User: The target is a neurogenic locus notch like protein from Legionellales: MIKKILLAVTTYLFAFSAFAASSSCPKAMPTDTLLFCNSFKVAARCYCTSSGLPAGLCQNVDEIYLRMIIIYKTLENACHSQKYTGEQDCLDNWRCYLYGGIDSQNRICSSNYTSCPKE

The starting binder is a nanobody: EVQLVESGGGVVQPGGSLRLSCAASGSISTINNMAWYRQAPGKQRELVALIMFRGSTYSADSVKGRFTISRVNAKDTVYLQMNSLRPEDTALYYCYMVDEDYRSPEEYWGQGTLVTVSS

Co-folded model of the target and the binder:
């Protein structure tokens, strides 16, 4: 009985890890396009639900970021840990969305330096 | 270099209140997240509350409803309002900042301010 319980727990943990790595979410438009903010919002919500969280916890993009920072402390750590995009794309998209300005490739966030609207 | 200086710790009776302050100084980007951590003797340092650059906040379940993090003026000063204090809140409280500058995100810790809740 005890051995069967231990095996079930191990299988359970492994299955959760596998599901968290899967993604079929749309990619955000490039950071320097007018459609970036809305497209990244859609992508980020999809990444959130694809990680196994309920849709209700994935509606506010700022709250998604907050949870990432609670777990990983920095955006750089969070982007190193995720597998939905390349790490640099993760950094550029989040920084443009939250802060605006110019990304690591010298693209002008949203074509006007502005951050995306807070929800 | 950034320096974080905490103040406002002290000895207080159960049910009492304290307000902790953390001032950041030095070469600070305006884009940063700030937090309070605490460490009781023999325990690991734990996140108490966090405030994002864009204003979203988090409080740990153990302090939710009792502690409020806030940020005012220039976003380089953070406060922790601590109400309904309990003996288990006794700890060294650390200010934490992540400077999310595009090129060199860095983490900073204060030296800590002691909070003692006792009869």
């Amino acid at each position: 009985m005890i051995k069967k319980i231990l095996l079930a727990v191990t299988t359970y943990l492994f299955a959760f890890s596998a599901f968290a790595a899967s993604s079929s979410c749309p990619k955000a438009m490039p950071t320097d396009t007018l459609l970036f903010c809305n497209s990244f919002k859609v992508a980020a919500r999809c990444y959130c639900t694809s990680s196994g969280l309920p849709a209700g916890l994935c509606q506010n993009v700022d709250e998604i970021y907050l949870r990432m920072i609670i777990i990983y402390k920095t955006l750089e750590n969070a982007c190193h840990s995720q597998k939905y995009t390349g790490e640099q794309d993760c950094l550029d998209n989040w920084r443009c969305y939250l802060y605006g300005g110019i990304d690591s490739q010298n693209r002008i966030c949203s074509s006007n330096y502005t951050s995306c609207p807070k929800e | 270099e950034v320096q974080l200086v905490e103040s406002g710790g002290g000895v207080v009776q159960p049910g009492g209140s304290l307000r902790l302050s953390c001032a950041a100084s030095g070469s600070i980007s305006t884009i940063n997240n700030m937090a309070w951590y605490r460490q009781a003797p023999g325990k690991q340092r734990e996140l108490v509350a966090l405030i994002m650059f864009r204003g979203s906040t988090y409080s740990a379940d153990s302090v939710k409803g009792r502690f409020t993090i806030s940020r005012v003026n220039a976003k380089d000063t953070v406060y922790l309002q601590m109400n309904s204090l309990r003996p288990e809140d006794t700890a060294l409280y650390y200010c934490y900042m992540v400077d999310e500058d595009y090129r060199s995100p860095e983490e900073y810790w204060g030296q800590g301010t002691l909070v003692t809740v006792s009869s």

Where does it sit?

Model: On a mostly helical surface, where target Tyr65, Leu66, Ile70, Leu98 and Tyr99 offer nonpolar contact alongside charged Asp62, Lys73 and Arg95. Numbering is sequential along each chain. All structures and outcomes here are computed, not measured.

User: Binder Arg54, in CDR2, forms a salt bridge with target Asp62 and hydrogen bonds to the target's backbone. What does R54M do to the strength of the complex?

Model: It is predicted to weaken it greatly, leaving no reliable pose. Methionine cannot supply those polar interactions, which probably explains the loss.

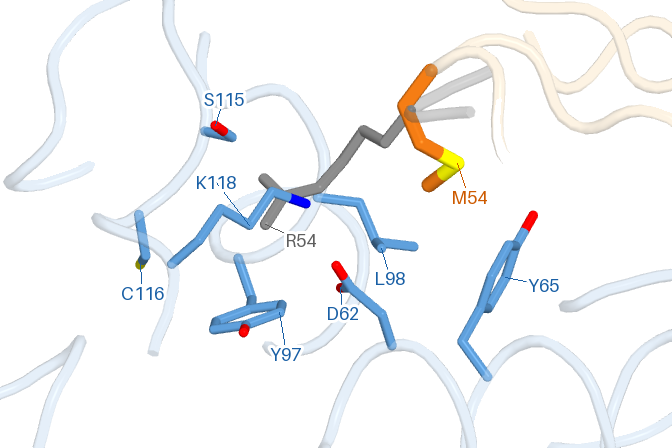
R54M near target Asp62, Leu98 and Cys116, with the old side chain gray, the new one orange and target residues blue. Throughout, dashed lines are the polar contacts of just the one model drawn; the discussion ignores those that don't recur across predictions.

User: Binder Tyr58, in CDR2, rests against target Leu66 and Ile70. Classify binding after Y58L as increased, decreased or unchanged.

Model: Increased, in the prediction, so this variant becomes the incumbent, the design that subsequent replacements build on. Leucine keeps both contacts and adds target Arg67, while binder Leu50 joins the patch. A smaller side chain may let CDR2 settle closer.

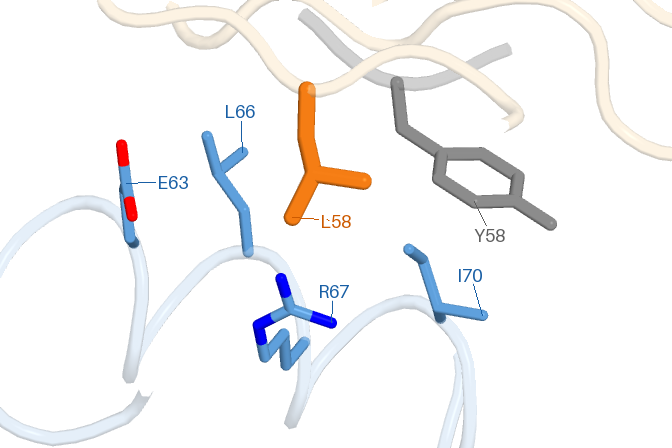
Y58L beside target Leu66, Arg67 and Ile70.

User: Binder Ser56 hydrogen bonds to target Asp62, while CDR3's Tyr96, Glu100 and Pro105 lie along target Lys73 to Glu76. Is combining S56K, Y96S, E100V and P105A harmful or helpful?

Model: Very harmful, apparently: no dependable pose is predicted. The blame cannot be divided among the replacements.

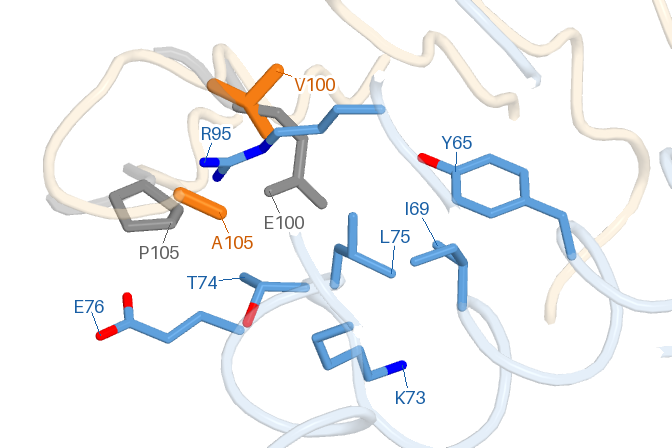
E100V and P105A laid onto the earlier pose, near target Thr74, Leu75 and Glu76.

User: Assess whether S56T alone, at that contact with target Asp62, is likely to gain or lose affinity.

Model: It is expected to lose a great deal. Threonine keeps the hydrogen bond and reaches target Leu66, but binder Leu50 leaves target Ile70. The added methyl may disturb neighboring packing.

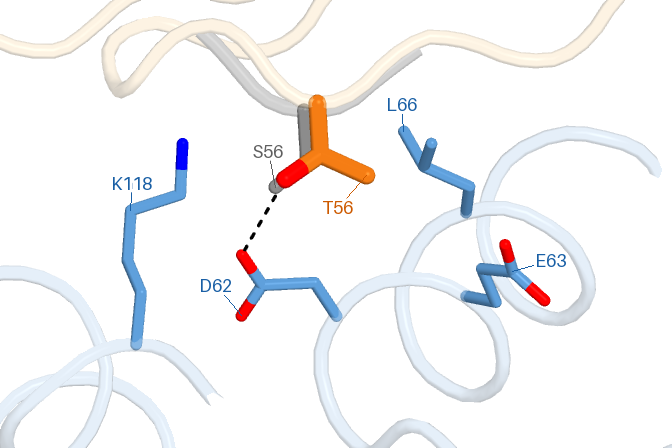
S56T beside target Asp62 and Leu66.

User: Binder Glu100 bonds to target Leu75's backbone, binder Tyr102 meets target Arg95, and binder Ser104 has no steady partner. Does S56T with E100R, Y102R and S104E render the binder less effective?

Model: Yes, far less effective by prediction, with no trustworthy pose. S56T is damaging alone, so the others' effects remain unclear.

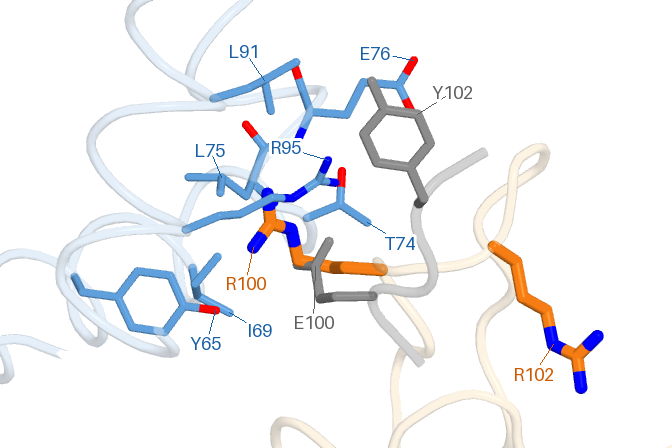
E100R and Y102R laid onto the earlier pose, near target Leu75 and Arg95.

User: L50I, R54S, Y96P and Y102H alter residues facing target Leu66, Asp62, Lys73 and Arg95, respectively. Would this variant lose grip?

Model: Yes, its modelled grip loosens sharply, and its placement becomes uncertain. Losing the arginine is a plausible cause, though proline could also distort the base of CDR3.

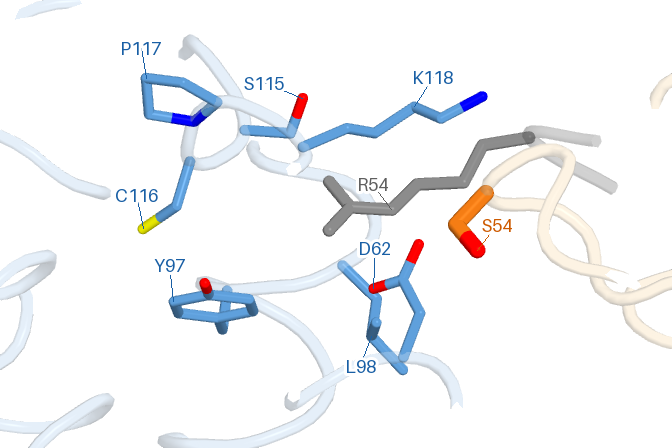
R54S laid onto the earlier pose, near target Asp62, Leu98 and Cys116.

User: What does Y102R, replacing the tyrosine against target Arg95, do to the strength of the complex?

Model: It strengthens the predicted complex and is carried forward. Arginine still lies against target Arg95, and binder Glu100 gains a hydrogen bond to target Tyr65. That bond may help offset the neighboring positive charges.

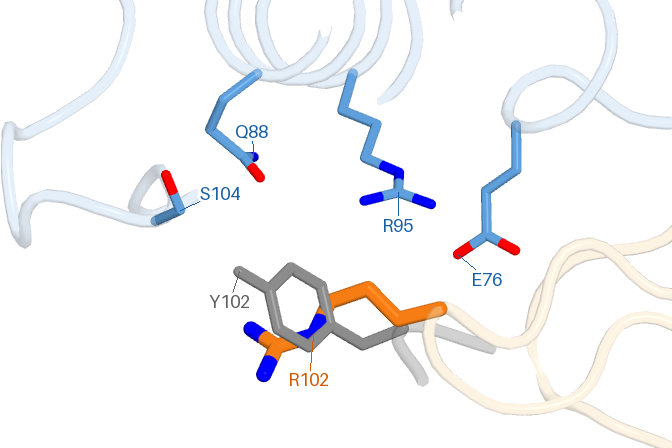
Y102R near target Glu76, Gln88 and Arg95.

User: Binder Ile51 grazes target Leu66, and binder Glu107 meets target Lys73. Classify the effect of I51M and E107L together with R54N and E100D, which shorten the partners of target Asp62 and Tyr65.

Model: Predicted binding is greatly decreased, without a convincing pose. The shorter side chains may not reach their partners, but no replacement is isolated.

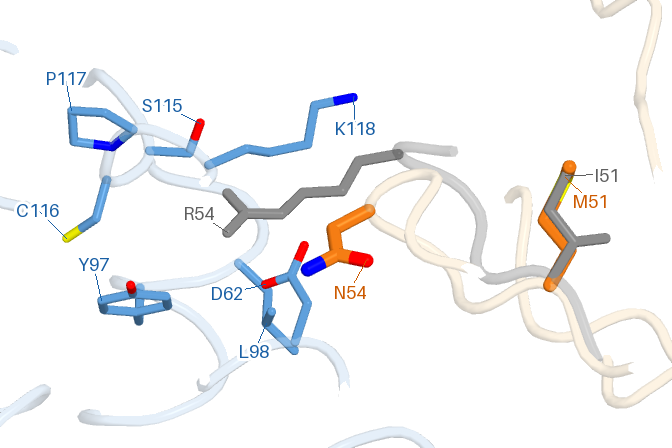
R54N and I51M laid onto the earlier pose, near target Asp62 and Leu98.

User: Binder Met52, in CDR2, nestles among target Asp62, Tyr65, Leu66 and Leu98. Is M52L harmful or helpful?

Model: Very harmful here, according to the prediction. Leucine trades target Asp62 and Leu98 for Ile69, and binder Ser56 loses its hydrogen bond. Branching may shift how the loop sits in this background.

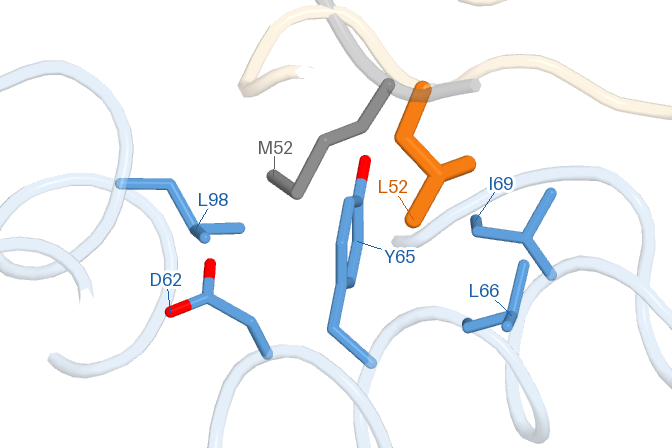
M52L among target Tyr65, Leu66, Ile69 and Leu98.

User: Binder Thr57 skims target Glu63 and Leu66, and binder Pro105 touches target Thr74 and Glu76. Assess T57I and P105S combined with M52T and S56V, both beside target Asp62.

Model: A large loss of affinity is expected. Valine cannot hydrogen bond to target Asp62, binder Thr52 retains only target Tyr65 and Leu66, and binder Ser105 loses target Glu76. New contacts elsewhere apparently fail to compensate.

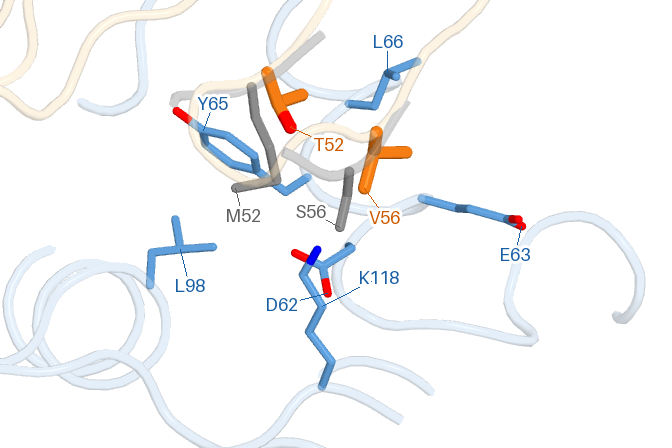
M52T and S56V near target Asp62, Tyr65 and Leu66.

User: The incumbent now carries Arg102, and its Ser56 still bonds to target Asp62. Does S56T render this binder less effective?

Model: Yes, much less effective in the model. Threonine again keeps the bond and touches target Leu66, which binder Met52 now loses. This also suggests crowding.

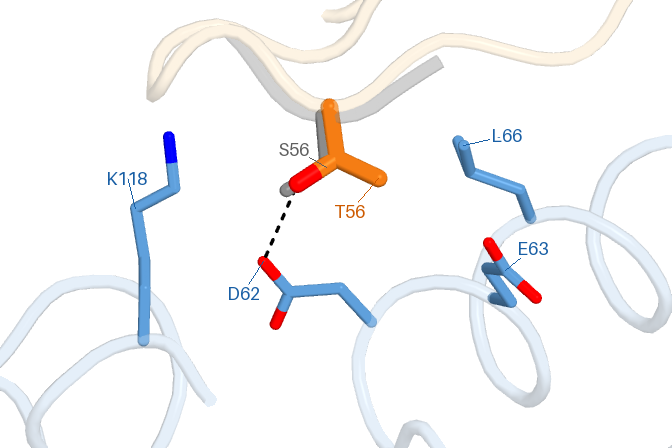
S56T near target Asp62, Glu63 and Leu66.

User: If S56G removed that serine side chain, would the binder lose grip?

Model: Yes, its predicted grip loosens greatly. Glycine only brushes target Asp62 and Leu66. The missing hydroxyl and a more flexible loop could both contribute.

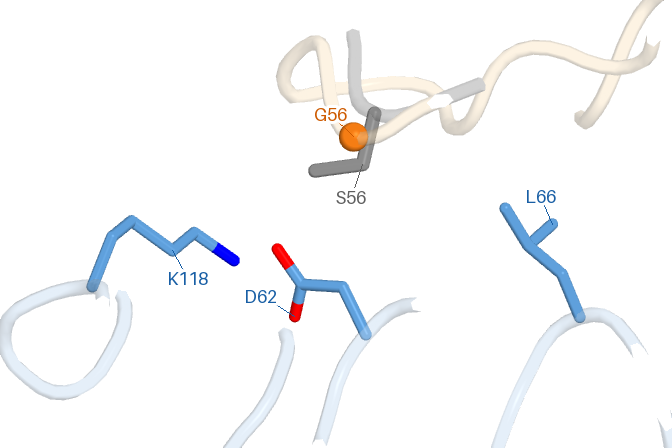
S56G beside target Asp62 and Leu66.

User: Binder Leu58 now contacts target Leu66 and Arg67. What does L58M do to the complex?

Model: It weakens the computed complex. Methionine adds target Glu63 and Ile70, but binder Glu100 loses its bond to target Tyr65. Wider contact need not mean a better fit.

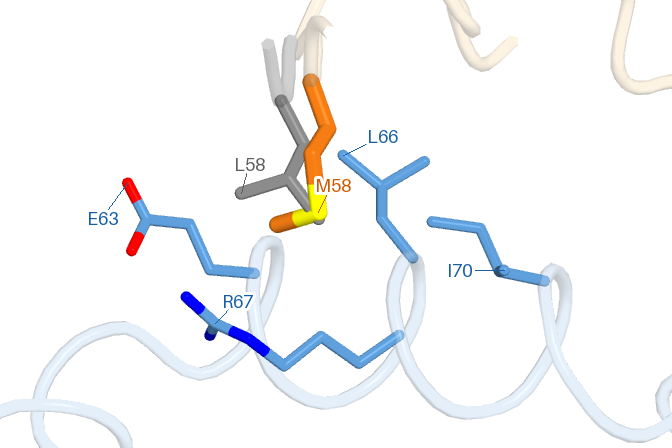
L58M among target Glu63, Leu66, Arg67 and Ile70.

User: Binder Thr30 and Asp101 lack steady target contacts. Classify the effect of T30R and D101E combined with M52L and L58Y, both against target Leu66.

Model: Predicted binding is increased, making this the incumbent. Binder Glu101 forms a backbone hydrogen bond with target Arg95. Binder Leu52 and Leu50 reach target Ile69, the restored tyrosine covers target Ile70, and binder Arg30 grazes target Tyr99. Binder Ser56 and Glu100 lose their bonds to target Asp62 and Tyr65. Since M52L alone is damaging, its effect seems to depend on its companions, and none earns sole credit.

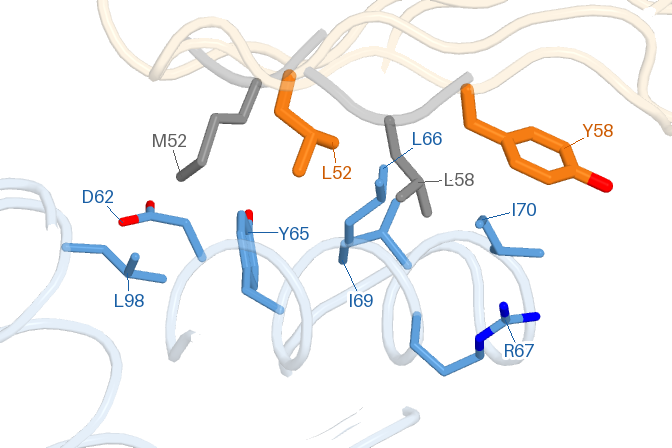
M52L and L58Y near target Tyr65, Leu66, Ile69 and Ile70.

User: Binder Phe53 lies against target Leu98 and Tyr99. Is F53Y harmful or helpful alongside L52V, R54K and Y96F, at positions facing target Ile69, Asp62 and Lys73?

Model: Very harmful, apparently. The modelled pose shifts, and none of these residues keeps steady contact. Lysine preserves charge but may not reproduce arginine's hydrogen bonds, though the other replacements could matter too.

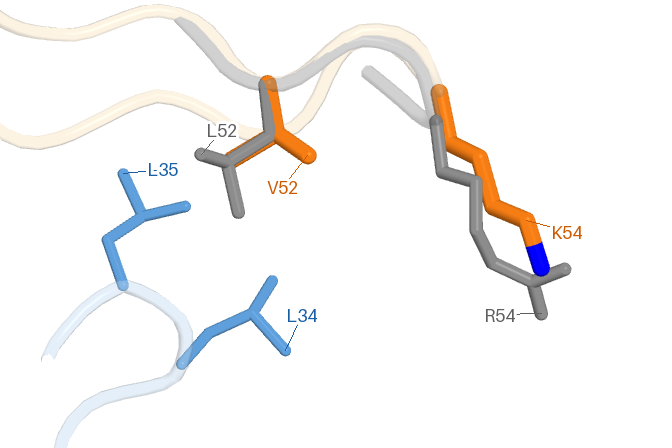
R54K and L52V near target Leu34 and Leu35, with the old binder laid onto the new pose.

User: Binder Ser56 and Thr57 now skim target Leu66, while binder Ser104 and Pro105 adjoin target Glu76. Assess whether the S56H, T57N, S104R and P105V variant gains or loses affinity.

Model: It is predicted to lose heavily. Histidine meets target Asp62 and Glu63, but CDR3 loses those Glu76 contacts and its backbone hydrogen bonds to target Arg95, suggesting a displaced loop.

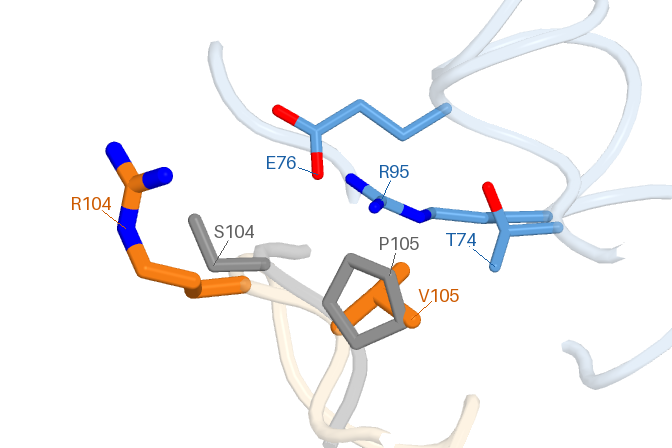
P105V and S104R near target Thr74, Glu76 and Arg95.

User: Binder Asn33, in CDR1, hydrogen bonds to target Tyr65. Does N33G render the binder less effective?

Model: Yes, far less effective as computed, with no reliable pose. Glycine removes the bonding side chain and may also loosen the loop.

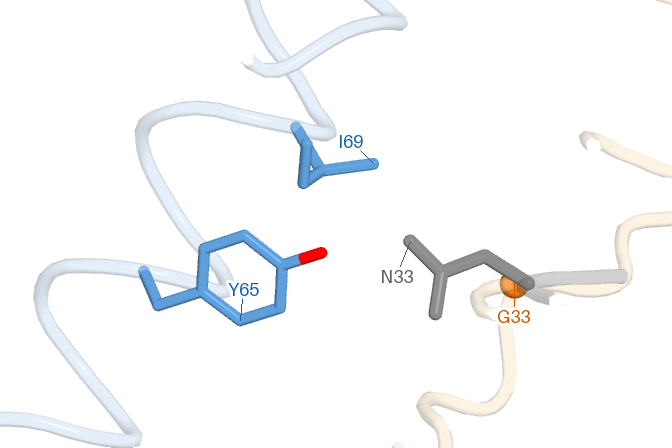
N33G laid onto the earlier pose, near target Tyr65 and Ile69.

User: Binder Tyr58 covers target Leu66 and Ile70. Would the Y58F variant lose grip?

Model: No, its predicted grip stays about the same, and the incumbent remains. Phenylalanine keeps both contacts, so the hydroxyl appears dispensable.

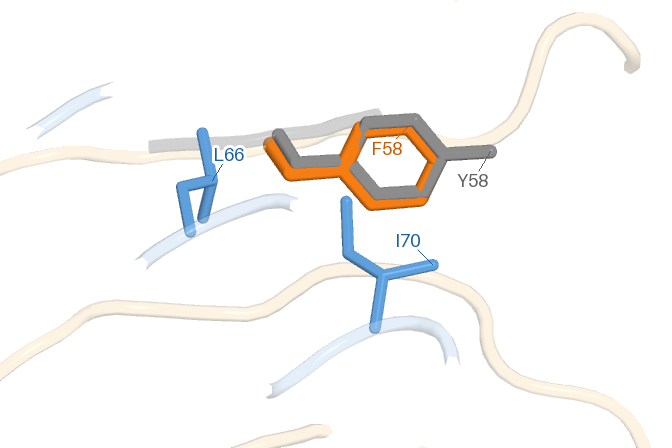
Y58F beside target Leu66 and Ile70.

User: Which design comes out best?

Model: The one carrying T30R, M52L, D101E and Y102R, with position 58 back to tyrosine. It is predicted to be far better than the start, with a confidently modelled interface: EVQLVESGGGVVQPGGSLRLSCAASGSISRINNMAWYRQAPGKQRELVALILFRGSTYSADSVKGRFTISRVNAKDTVYLQMNSLRPEDTALYYCYMVDEERRSPEEYWGQGTLVTVSS

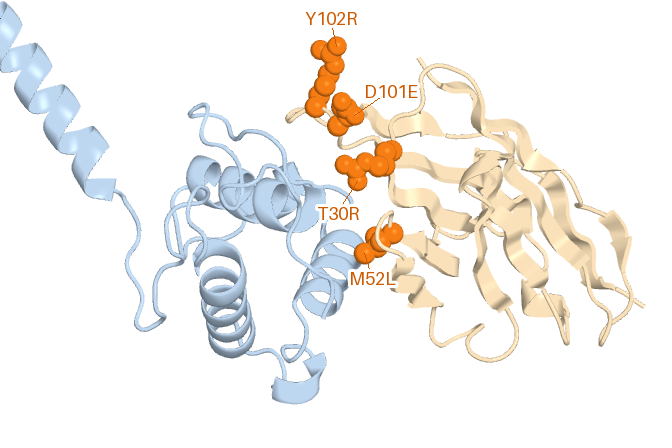
The final complex, with the target pale blue, the binder pale orange and side chains that differ from the start as orange spheres.

User: What does this target want from a binder?

Model: The predictions favor polar anchors around a hydrophobic patch. Binder Arg54 pairs with target Asp62 and bonds to the backbone of target Leu98 and Cys116, while binder Asn33 bonds to target Tyr65.

Binder leucines 47, 50 and 52 cover the target helix from Tyr65 to Ile70, and binder Phe53 meets target Leu98 and Tyr99. Leucine at binder position 52 is favored only with its accompanying replacements. Position 58 suits leucine or an aromatic ring, depending on context, and position 56 favors serine.

In CDR3, the favored design carries Arg102 and offers the backbone of residues 100 to 102 to target Arg95, while binder Arg103 forms a salt bridge with target Asp92.

The predictions argue against replacing binder Arg54, putting glycine at 33 or 56, threonine at 56 or methionine at 58, and pulling CDR3 away from target Arg95.